The target here is a 4Fe-4S dicluster domain-containing protein from Bacteria, a type of protein whose cysteines hold iron-sulfur clusters; the sequence shown may be one domain of it. Every structure and every binding effect on this page is a computational prediction, not a laboratory measurement.

Target sequence: MNRTIFIDKNKCIGCYACIVACKVEHNLAPYPTKPPLAKPEGPELIRVHQVGPHLRGGDVHQYFLPIPCLHCDDAPCIHVCPFSAIYKDVDTGTTLVNEDECIGCKFCLWVCPYGAPQFYEGKLKLCDLCIHRFQGGKQTACEAACPARAIHVGSAEEISDMVGMEAAERAGKARRKKREDG

The site combines two helical stretches with the loops beside them. Pro76, His79, Val80, Phe107, Trp110 and Val111 lie in helices, while Cys81, Pro82, Phe83, Ile103, Cys105 and Lys106 lie in loops. Much of this surface is apolar, with Phe107 and Trp110 as its large aromatic side chains, but backbone groups at His79 and Val80 also offer hydrogen bonds.

The binder is a minibinder of 70 residues that meets the site mainly with a four-stranded sheet.

Starting binder sequence: GPKRYELLIMEMKNKVQVAVRSLDTGKVLAVKAKRNKKTGEVTFTYVADKLNEDLKRLAKEVALERLLNQ

Co-folded model of the target and the binder:
């Protein structure tokens, strides 16, 4: 079953729970050196980008966008890797890394339109859609931790069905509210 | 004014990889240049912003120069 990830920017509140959960799940360092005062500089396999704030008609508009690796079908990172350290899992379509083949050259980072590749201790660190959790029948750490339910992992069909159901619920809610006000 | 670019270059025997990033647009194109040991023929494979002719030309020129001067 091919797995993908969908990010609903309309729901994300910028809380960073996904980043923390991902670091815990993958045993990723929060700092490259020993604290106490270093910024969190360790690899983040999902990163939250703030867009805005901007003024529109006197109102402040902003949103947050958590971006992991999107596990592209035609992945420039795979094409550019000089040692084929980046590959697709045949069963799930998940983009995976063989760290033993990685030399830390960063070409994958440069060609990724989302900037998803991260480097720690000379090796590529990349979201793997929590393939070990999936094999145990569990959600990814980022999806499970998101309080706003802005992150969804599954087949394209499962995600499409979920997005369609939410749109239908929203439309039904709007009709009920309009009747009650009117 | 002059166009500004950053380069990432990796050289191996009979292979050179170059990535070019435009500082003006943020667009990136990478090229893999390989020289056939037997024939001396050079082939190019382009990755990322393949329709950007300025990046393509620059990446190709840098890669070829490095490959031929090994």
């Amino acid at each position: 079953m091919n797995r993908t990830i969908f990010i609903d920017k309309n729901k994300c509140i910028g809380c960073y729970a996904c980043i923390v959960a991902c670091k815990v799940e993958h045993n990723l360092a929060p700092y490259p050196t020993k604290p106490p005062l270093a910024k969190p500089e360790g690899p983040e396999l999902i990163r939250v980008h703030q867009v805005g704030p901007h003024l529109r008609g006197g109102d402040v508009h902003q949103y947050f966008l958590p971006i992991p690796c999107l596990h592209c079908d035609d992945a420039p990172c795979i094409h550019v890797c000089p040692f084929s350290a980046i590959y697709k899992d045949v069963d799930t379509g998940t983009t995976l890394v063989n760290e033993d083949e990685c030399i830390g050259c960063k070409f994958c980072l440069w060609v990724c339109p989302y900037g998803a590749p991260q480097f720690y201790e000379g090796k590529l660190k990349l979201c793997d859609l929590c393939i070990h959790r999936f094999q145990g029948g569990k959600q990814t750490a980022c999806e499970a931790a998101c309080p706003a339910r802005a992150i969804h992992v599954g087949s394209a069909e499962e995600i499409s069905d979920m997005v369609g159901m939410e749109a239908a619920e929203r439309a039904g809610k709007a009709r009920r509210k309009k009747r009650e006000d009117g | 004014g002059p166009k500004r670019y950053e380069l990432l270059i990796m050289e191996m025997k009979n292979k050179v990889q170059v990535a070019v990033r435009s500082l003006d647009t943020g667009k990136v194109l990478a090229v893999k240049a390989k020289r056939n040991k037997k024939t001396g023929e050079v082939t190019f494979t382009y990755v990322a912003d393949k329709l950007n002719e300025d990046l393509k030309r620059l990446a190709k020129e840098v890669a070829l120069e490095r490959l031929l001067n090994q």

In the starting model, binder residues Leu8, Met10 and Met12 on strand 1 cover target Phe107, Trp110, Pro82 and Phe83. Strand 2 adds Gln17, Ala19 and Arg21, strand 3 adds Val28 and Lys32, and Val47 and Ala48 reach Pro76, His79, Val80 and Val111. Each variant below is compared with the parent sequence, meaning the best design so far; a variant predicted to be better becomes the new parent.

The first variant is E6A/L7F/Q17H/R21F. In the parent sequence, Glu6 and Leu7 on strand 1 only graze target Trp110, whereas Arg21 on strand 2 rests against it. Gln17, also on strand 2, hydrogen-bonds to the backbone of target Val80 and lies against Phe107. The combination is predicted to weaken binding severely, and the model finds no reliable placement for the new side chains. With four mutations together, the contacts cannot say which one matters.

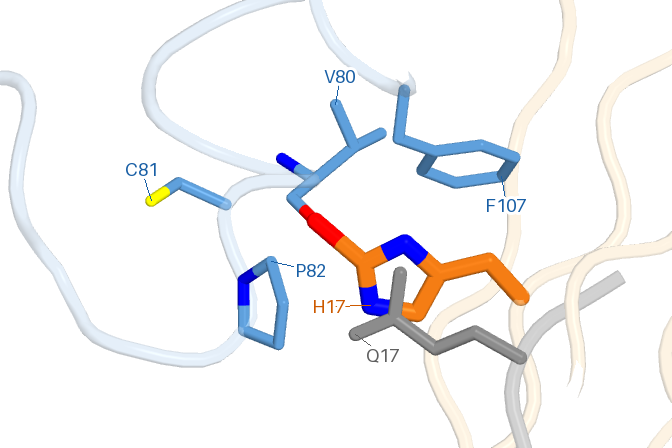
Close-up of Q17H, with the old side chain in gray, the new one in orange and the target's Val80, Cys81, Pro82 and Phe107 in blue. These views use one predicted model apiece and draw its polar contacts as dashes; the text follows the consensus of the predictions, so the two can differ.

Q17I tests position 17 alone. The parent's Gln17 pairs a side-chain hydrogen bond to the Val80 backbone with packing on Phe107. The predicted effect is strongly negative, and the binding pose becomes uncertain. A likely reason is that isoleucine can offer apolar contact but no side-chain hydrogen bond.

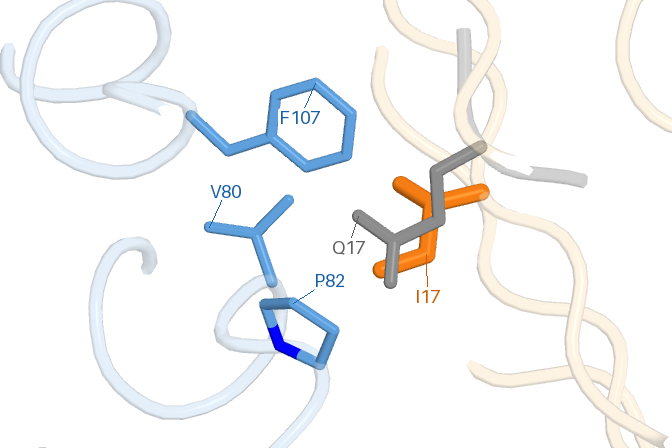
Close-up of Q17I with target residues Val80, Pro82 and Phe107.

L8K changes the strand 1 residue that covers target Phe107 and Trp110, replacing an apolar side chain with a long, positively charged one. On this parent sequence, the mutation is predicted to be very harmful, with no dependable pose. The charge may be costly beside the two aromatics, but lysine also has a long apolar stretch, so the result speaks for this background only.

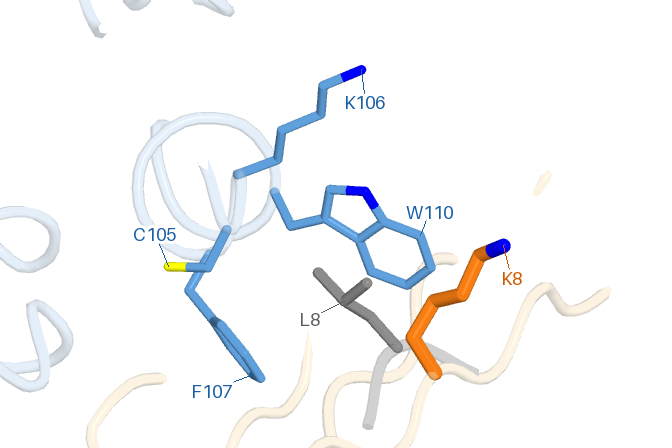
Close-up of L8K, laid onto the parent's pose, with target residues Cys105, Lys106, Phe107 and Trp110.

T45E sits on strand 4, where the parent's Thr45 makes no lasting contact with the target. The variant is a much poorer predicted binder, and its placement on the target is no longer trustworthy. The contacts do not explain this.

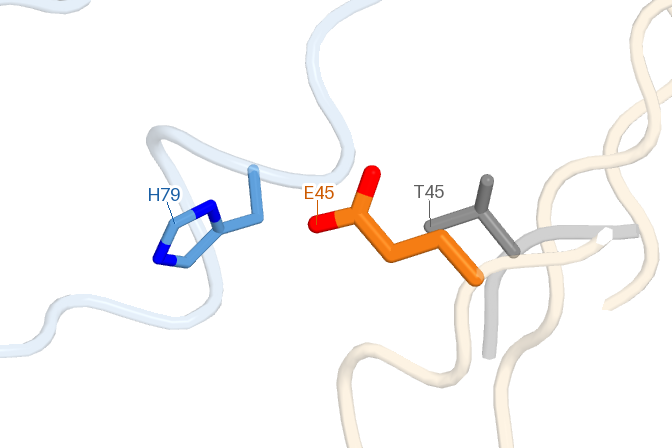
Close-up of T45E with target residue His79.

L7V trims a strand 1 side chain that has only marginal contact with target Trp110. It is predicted to weaken binding by a wide margin, again without a convincing pose. So little contact is at stake that the interface offers no clear reason.

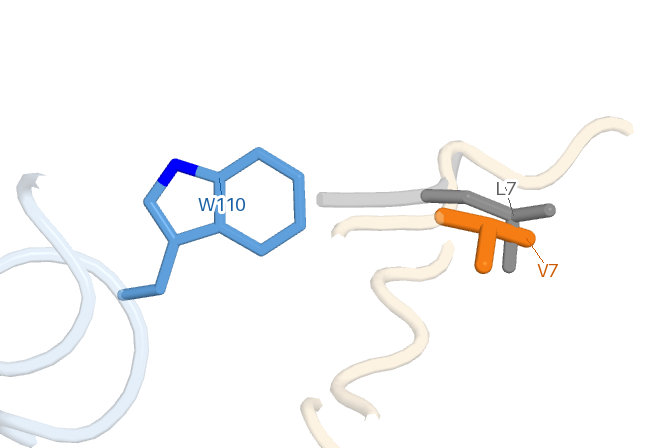
Close-up of L7V with target residue Trp110.

K32E acts on strand 3, where the side chain of Lys32 hydrogen-bonds to the backbone of target His79. The mutation turns a positive charge into a negative one. The predicted effect is heavily negative, and the complex is not modelled with confidence. The charge reversal probably costs the binder a favorable polar contact.

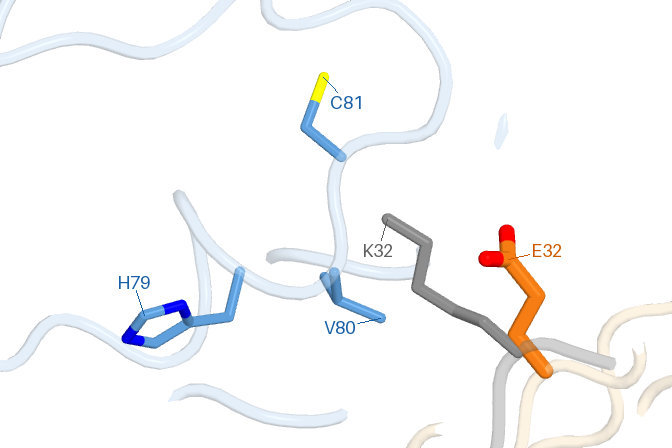
Close-up of K32E, laid onto the parent's pose, with target residues His79, Val80 and Cys81.

A19L enlarges a small strand 2 residue that nestles against both Phe107 and Trp110 of the target. This is predicted to be severely harmful, and the model does not commit to a pose. Both side chains are apolar, so size is the likelier problem: leucine may be too bulky for the space alanine fills.

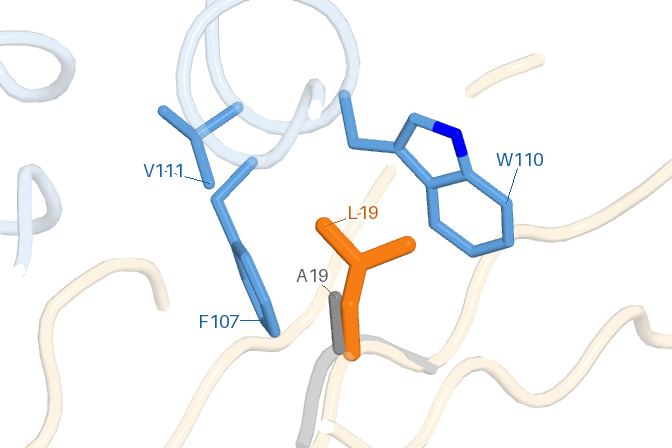
Close-up of A19L, laid onto the parent's pose, with target residues Phe107, Trp110 and Val111.

L8Y/Q17L/K32R/A48G touches four contact positions. Leu8 covers Phe107 and Trp110, Gln17 bonds to the Val80 backbone and packs on Phe107, Lys32 bonds to the His79 backbone, and Ala48, in a loop, meets Val111. Together the mutations make a far poorer predicted binder with no settled interface. Leucine at 17 cannot replace glutamine's side-chain hydrogen bond, which may contribute, but the shares cannot be separated.

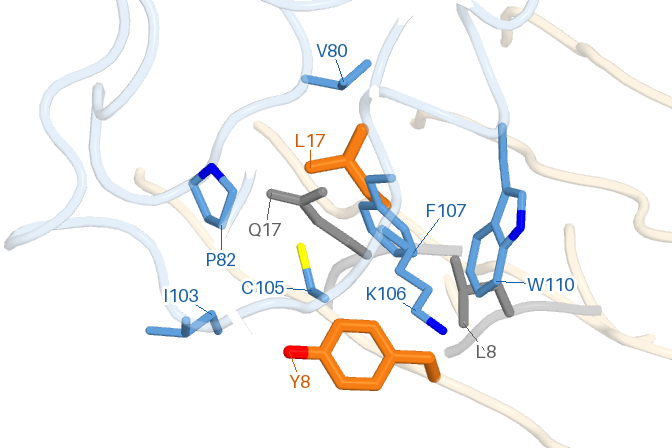
Close-up of Q17L and L8Y with target residues Val80, Pro82, Ile103, Cys105, Lys106, Phe107 and Trp110.

M10V/Q17P/A48G/L51D mixes contact and non-contact positions. Met10 lies against target Pro82 and Phe107, Gln17 and Ala48 make the contacts already described, and Leu51, in a loop, has no steady target contact. The predicted effect is negative and large, and no firm pose emerges. Proline at 17 removes the side-chain hydrogen bond and suits a strand poorly, a plausible but unisolated cause.

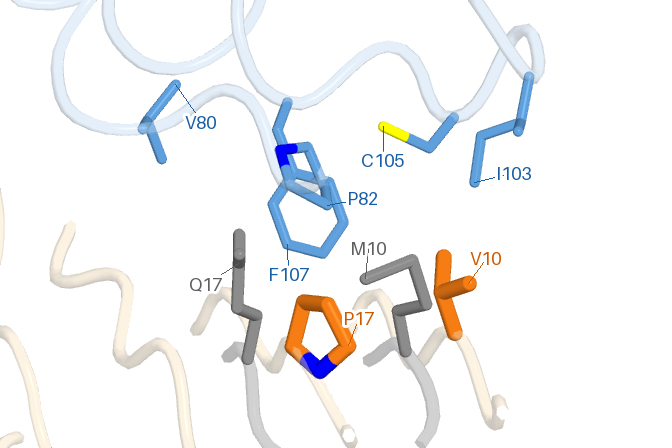
Close-up of M10V and Q17P with target residues Val80, Pro82, Ile103, Cys105 and Phe107.

L8M/M10F/A19V/V28F keeps all four positions apolar while changing their shapes. Leu8 and Ala19 both touch Phe107 and Trp110, Met10 touches Pro82 and Phe107, and Val28 on strand 3 touches Trp110 and Val111. The variant is predicted to bind far more weakly, with its contacts left unresolved. Extra bulk at 19 and 28 may crowd the surface, though no single mutation can be blamed.

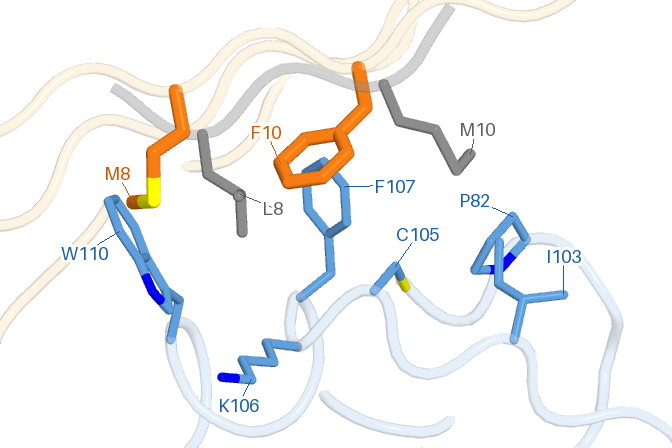
Close-up of M10F and L8M, laid onto the parent's pose, with target residues Pro82, Ile103, Cys105, Lys106, Phe107 and Trp110.

L8F places an aromatic ring where Leu8 covers target Phe107 and Trp110. By itself, this mutation is predicted to be greatly harmful, and the model loses its clear view of the interface. Since phenylalanine is still apolar, its larger, rigid ring is a more likely cause than polarity.

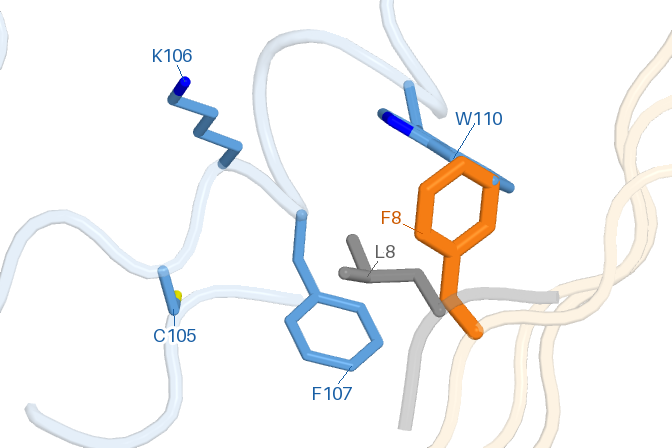
Close-up of L8F, laid onto the parent's pose, with target residues Cys105, Lys106, Phe107 and Trp110.

V62I falls on the binder's helix, away from the interface; Val62 has no steady contact with the target. The mutation is predicted to strengthen binding, so V62I is carried forward into the parent sequence. Ile62 makes no steady target contact either. Any benefit would have to be indirect, perhaps through the binder's own packing, but the contacts do not show it.

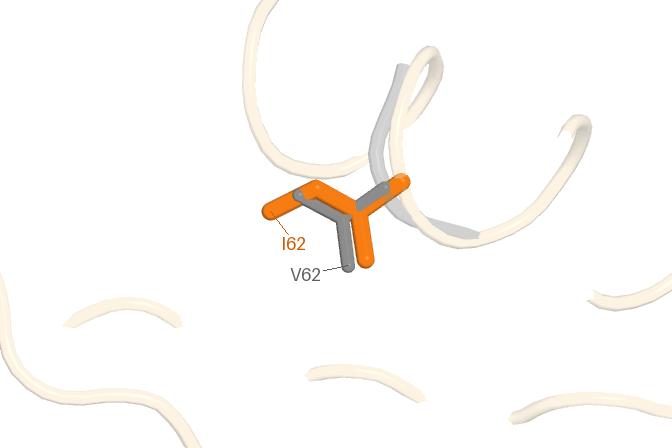
Close-up of V62I, where no target residue is close enough to be drawn.

L7A/L8H/K15R/K32V is built on the V62I parent. Leu7 barely meets Trp110, Leu8 covers Phe107 and Trp110, Lys15 has no steady target contact, and Lys32 hydrogen-bonds to the His79 backbone. The set is a much poorer predicted binder without a reliable pose. Valine at 32 cannot make a side-chain hydrogen bond, which may be part of the loss.

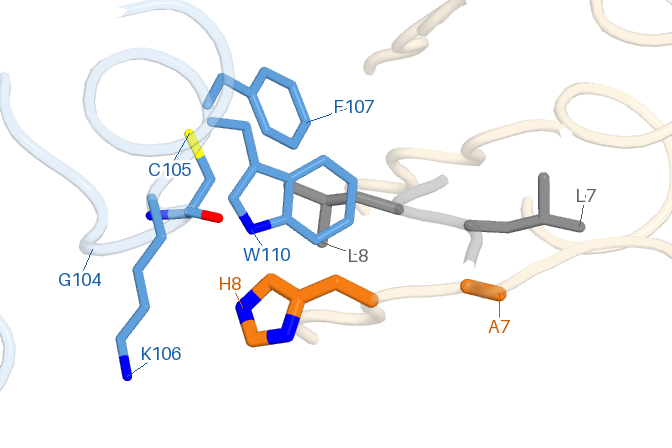
Close-up of L8H and L7A with target residues Gly104, Cys105, Lys106, Phe107 and Trp110.

L8K/M12D/V47I/A48G brings lysine back at position 8 among other changes. Leu8 has its usual aromatic contacts, Met12 packs on target Phe83, Val47 on strand 4 touches Pro76, His79, Val80 and Val111, and Ala48 touches Val111. The combination is predicted to be strongly harmful, and its interface cannot be placed with confidence. Aspartate's charge is a doubtful match for Phe83, but no variant tests M12D alone.

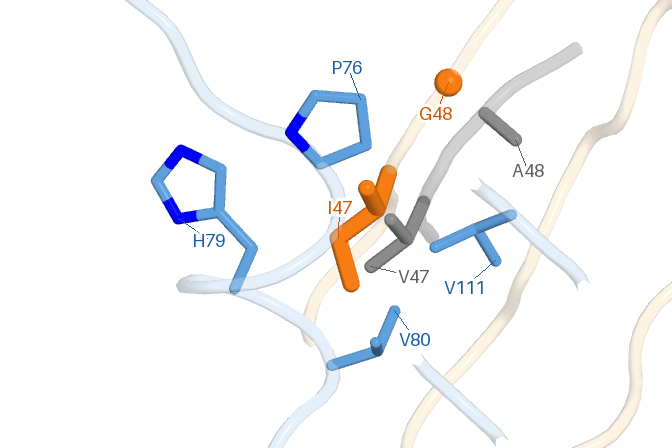
Close-up of V47I and A48G with target residues Pro76, His79, Val80 and Val111.

L8F appears again, now on the parent carrying V62I. Leu8 still covers Phe107 and Trp110 there. The predicted effect is once more sharply negative, with no trustworthy pose. The added size and rigidity of the ring remain the likeliest explanation, and V62I does not rescue it.

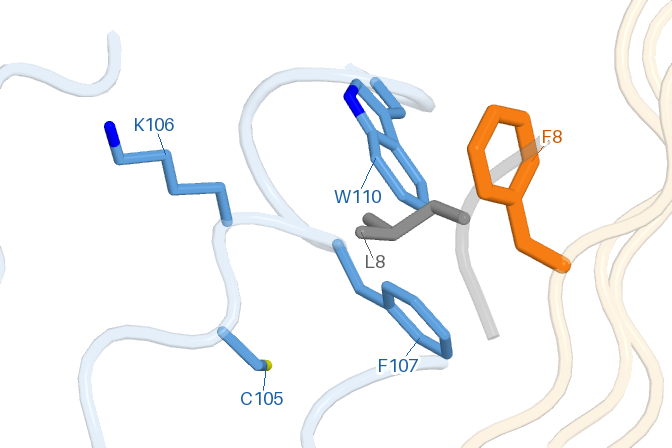
Close-up of L8F on the V62I parent with target residues Cys105, Lys106, Phe107 and Trp110.

L8K/M10L/N52D/E53P also starts from the V62I parent. Leu8 covers Phe107 and Trp110, and Met10 covers Pro82 and Phe107; Asn52, in a loop, and Glu53, at the helix, have no steady target contact. This variant is a better predicted binder, and all four mutations join V62I in the parent sequence. Lys8 now hydrogen-bonds to the backbone of target Cys105 while lying along Lys106, Phe107 and Trp110. Leu10 keeps Pro82 and Phe107 and adds Ile103, and the unchanged Lys32 gains a hydrogen bond to the Cys81 backbone. Asp52 and Pro53 still make no steady contact. Lysine's mix of apolar length and polar end may suit this edge of the site, but the gain belongs to the group.

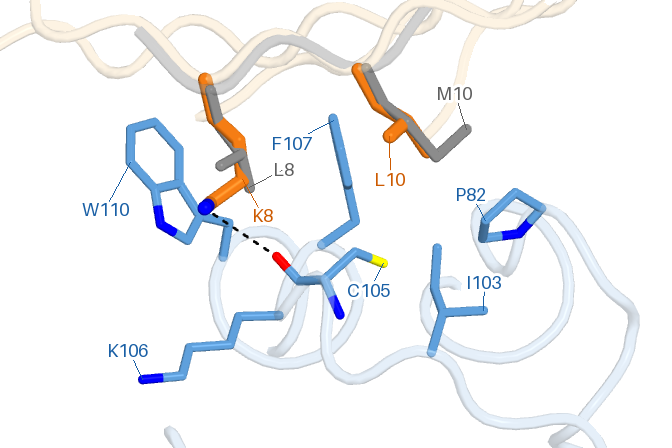
Close-up of L8K and M10L with target residues Pro82, Ile103, Cys105, Lys106, Phe107 and Trp110.

The best design overall therefore carries L8K, M10L, N52D, E53P and V62I, and is predicted to bind far better than the starting binder.

Final binder sequence: GPKRYELKILEMKNKVQVAVRSLDTGKVLAVKAKRNKKTGEVTFTYVADKLDPDLKRLAKEIALERLLNQ

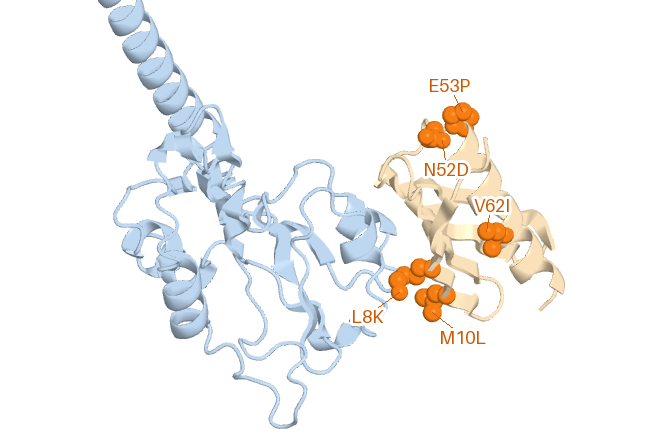
The whole final complex, with the target in pale blue, the binder in pale orange and the side chains that differ from the start as orange spheres.

For this target, the predictions favor a sheet that covers Phe107 and Trp110 with closely fitted side chains and also reaches nearby backbone groups. Position 19 favors small alanine: leucine alone is predicted to be harmful, and valine fares badly within a group. Position 17 favors glutamine, which joins a hydrogen bond to the Val80 backbone with packing on Phe107. Isoleucine fails there alone, while histidine, leucine and proline fail only in company, so their own effects are less certain.

Position 32 favors lysine, which bonds to the backbone of His79 and, in the final model, Cys81. Glutamate is the clear change to avoid; arginine and valine are untested alone. Position 8 depends on its surroundings. Phenylalanine is predicted to be harmful in both backgrounds tried, and lysine is harmful alone on the starting sequence, yet lysine belongs to the best design. It is best considered together with its partners, not as a universal improvement.

At position 10, an apolar side chain suits Pro82, Ile103 and Phe107, with leucine present in the best combination. Apolar residues at 12, 28, 47 and 48 also line the final interface, although their replacements were tried only in groups. Finally, contact is not everything: T45E is predicted to be harmful and V62I helpful, though neither position steadily touches the target. Residues outside the interface deserve the same caution as those within it.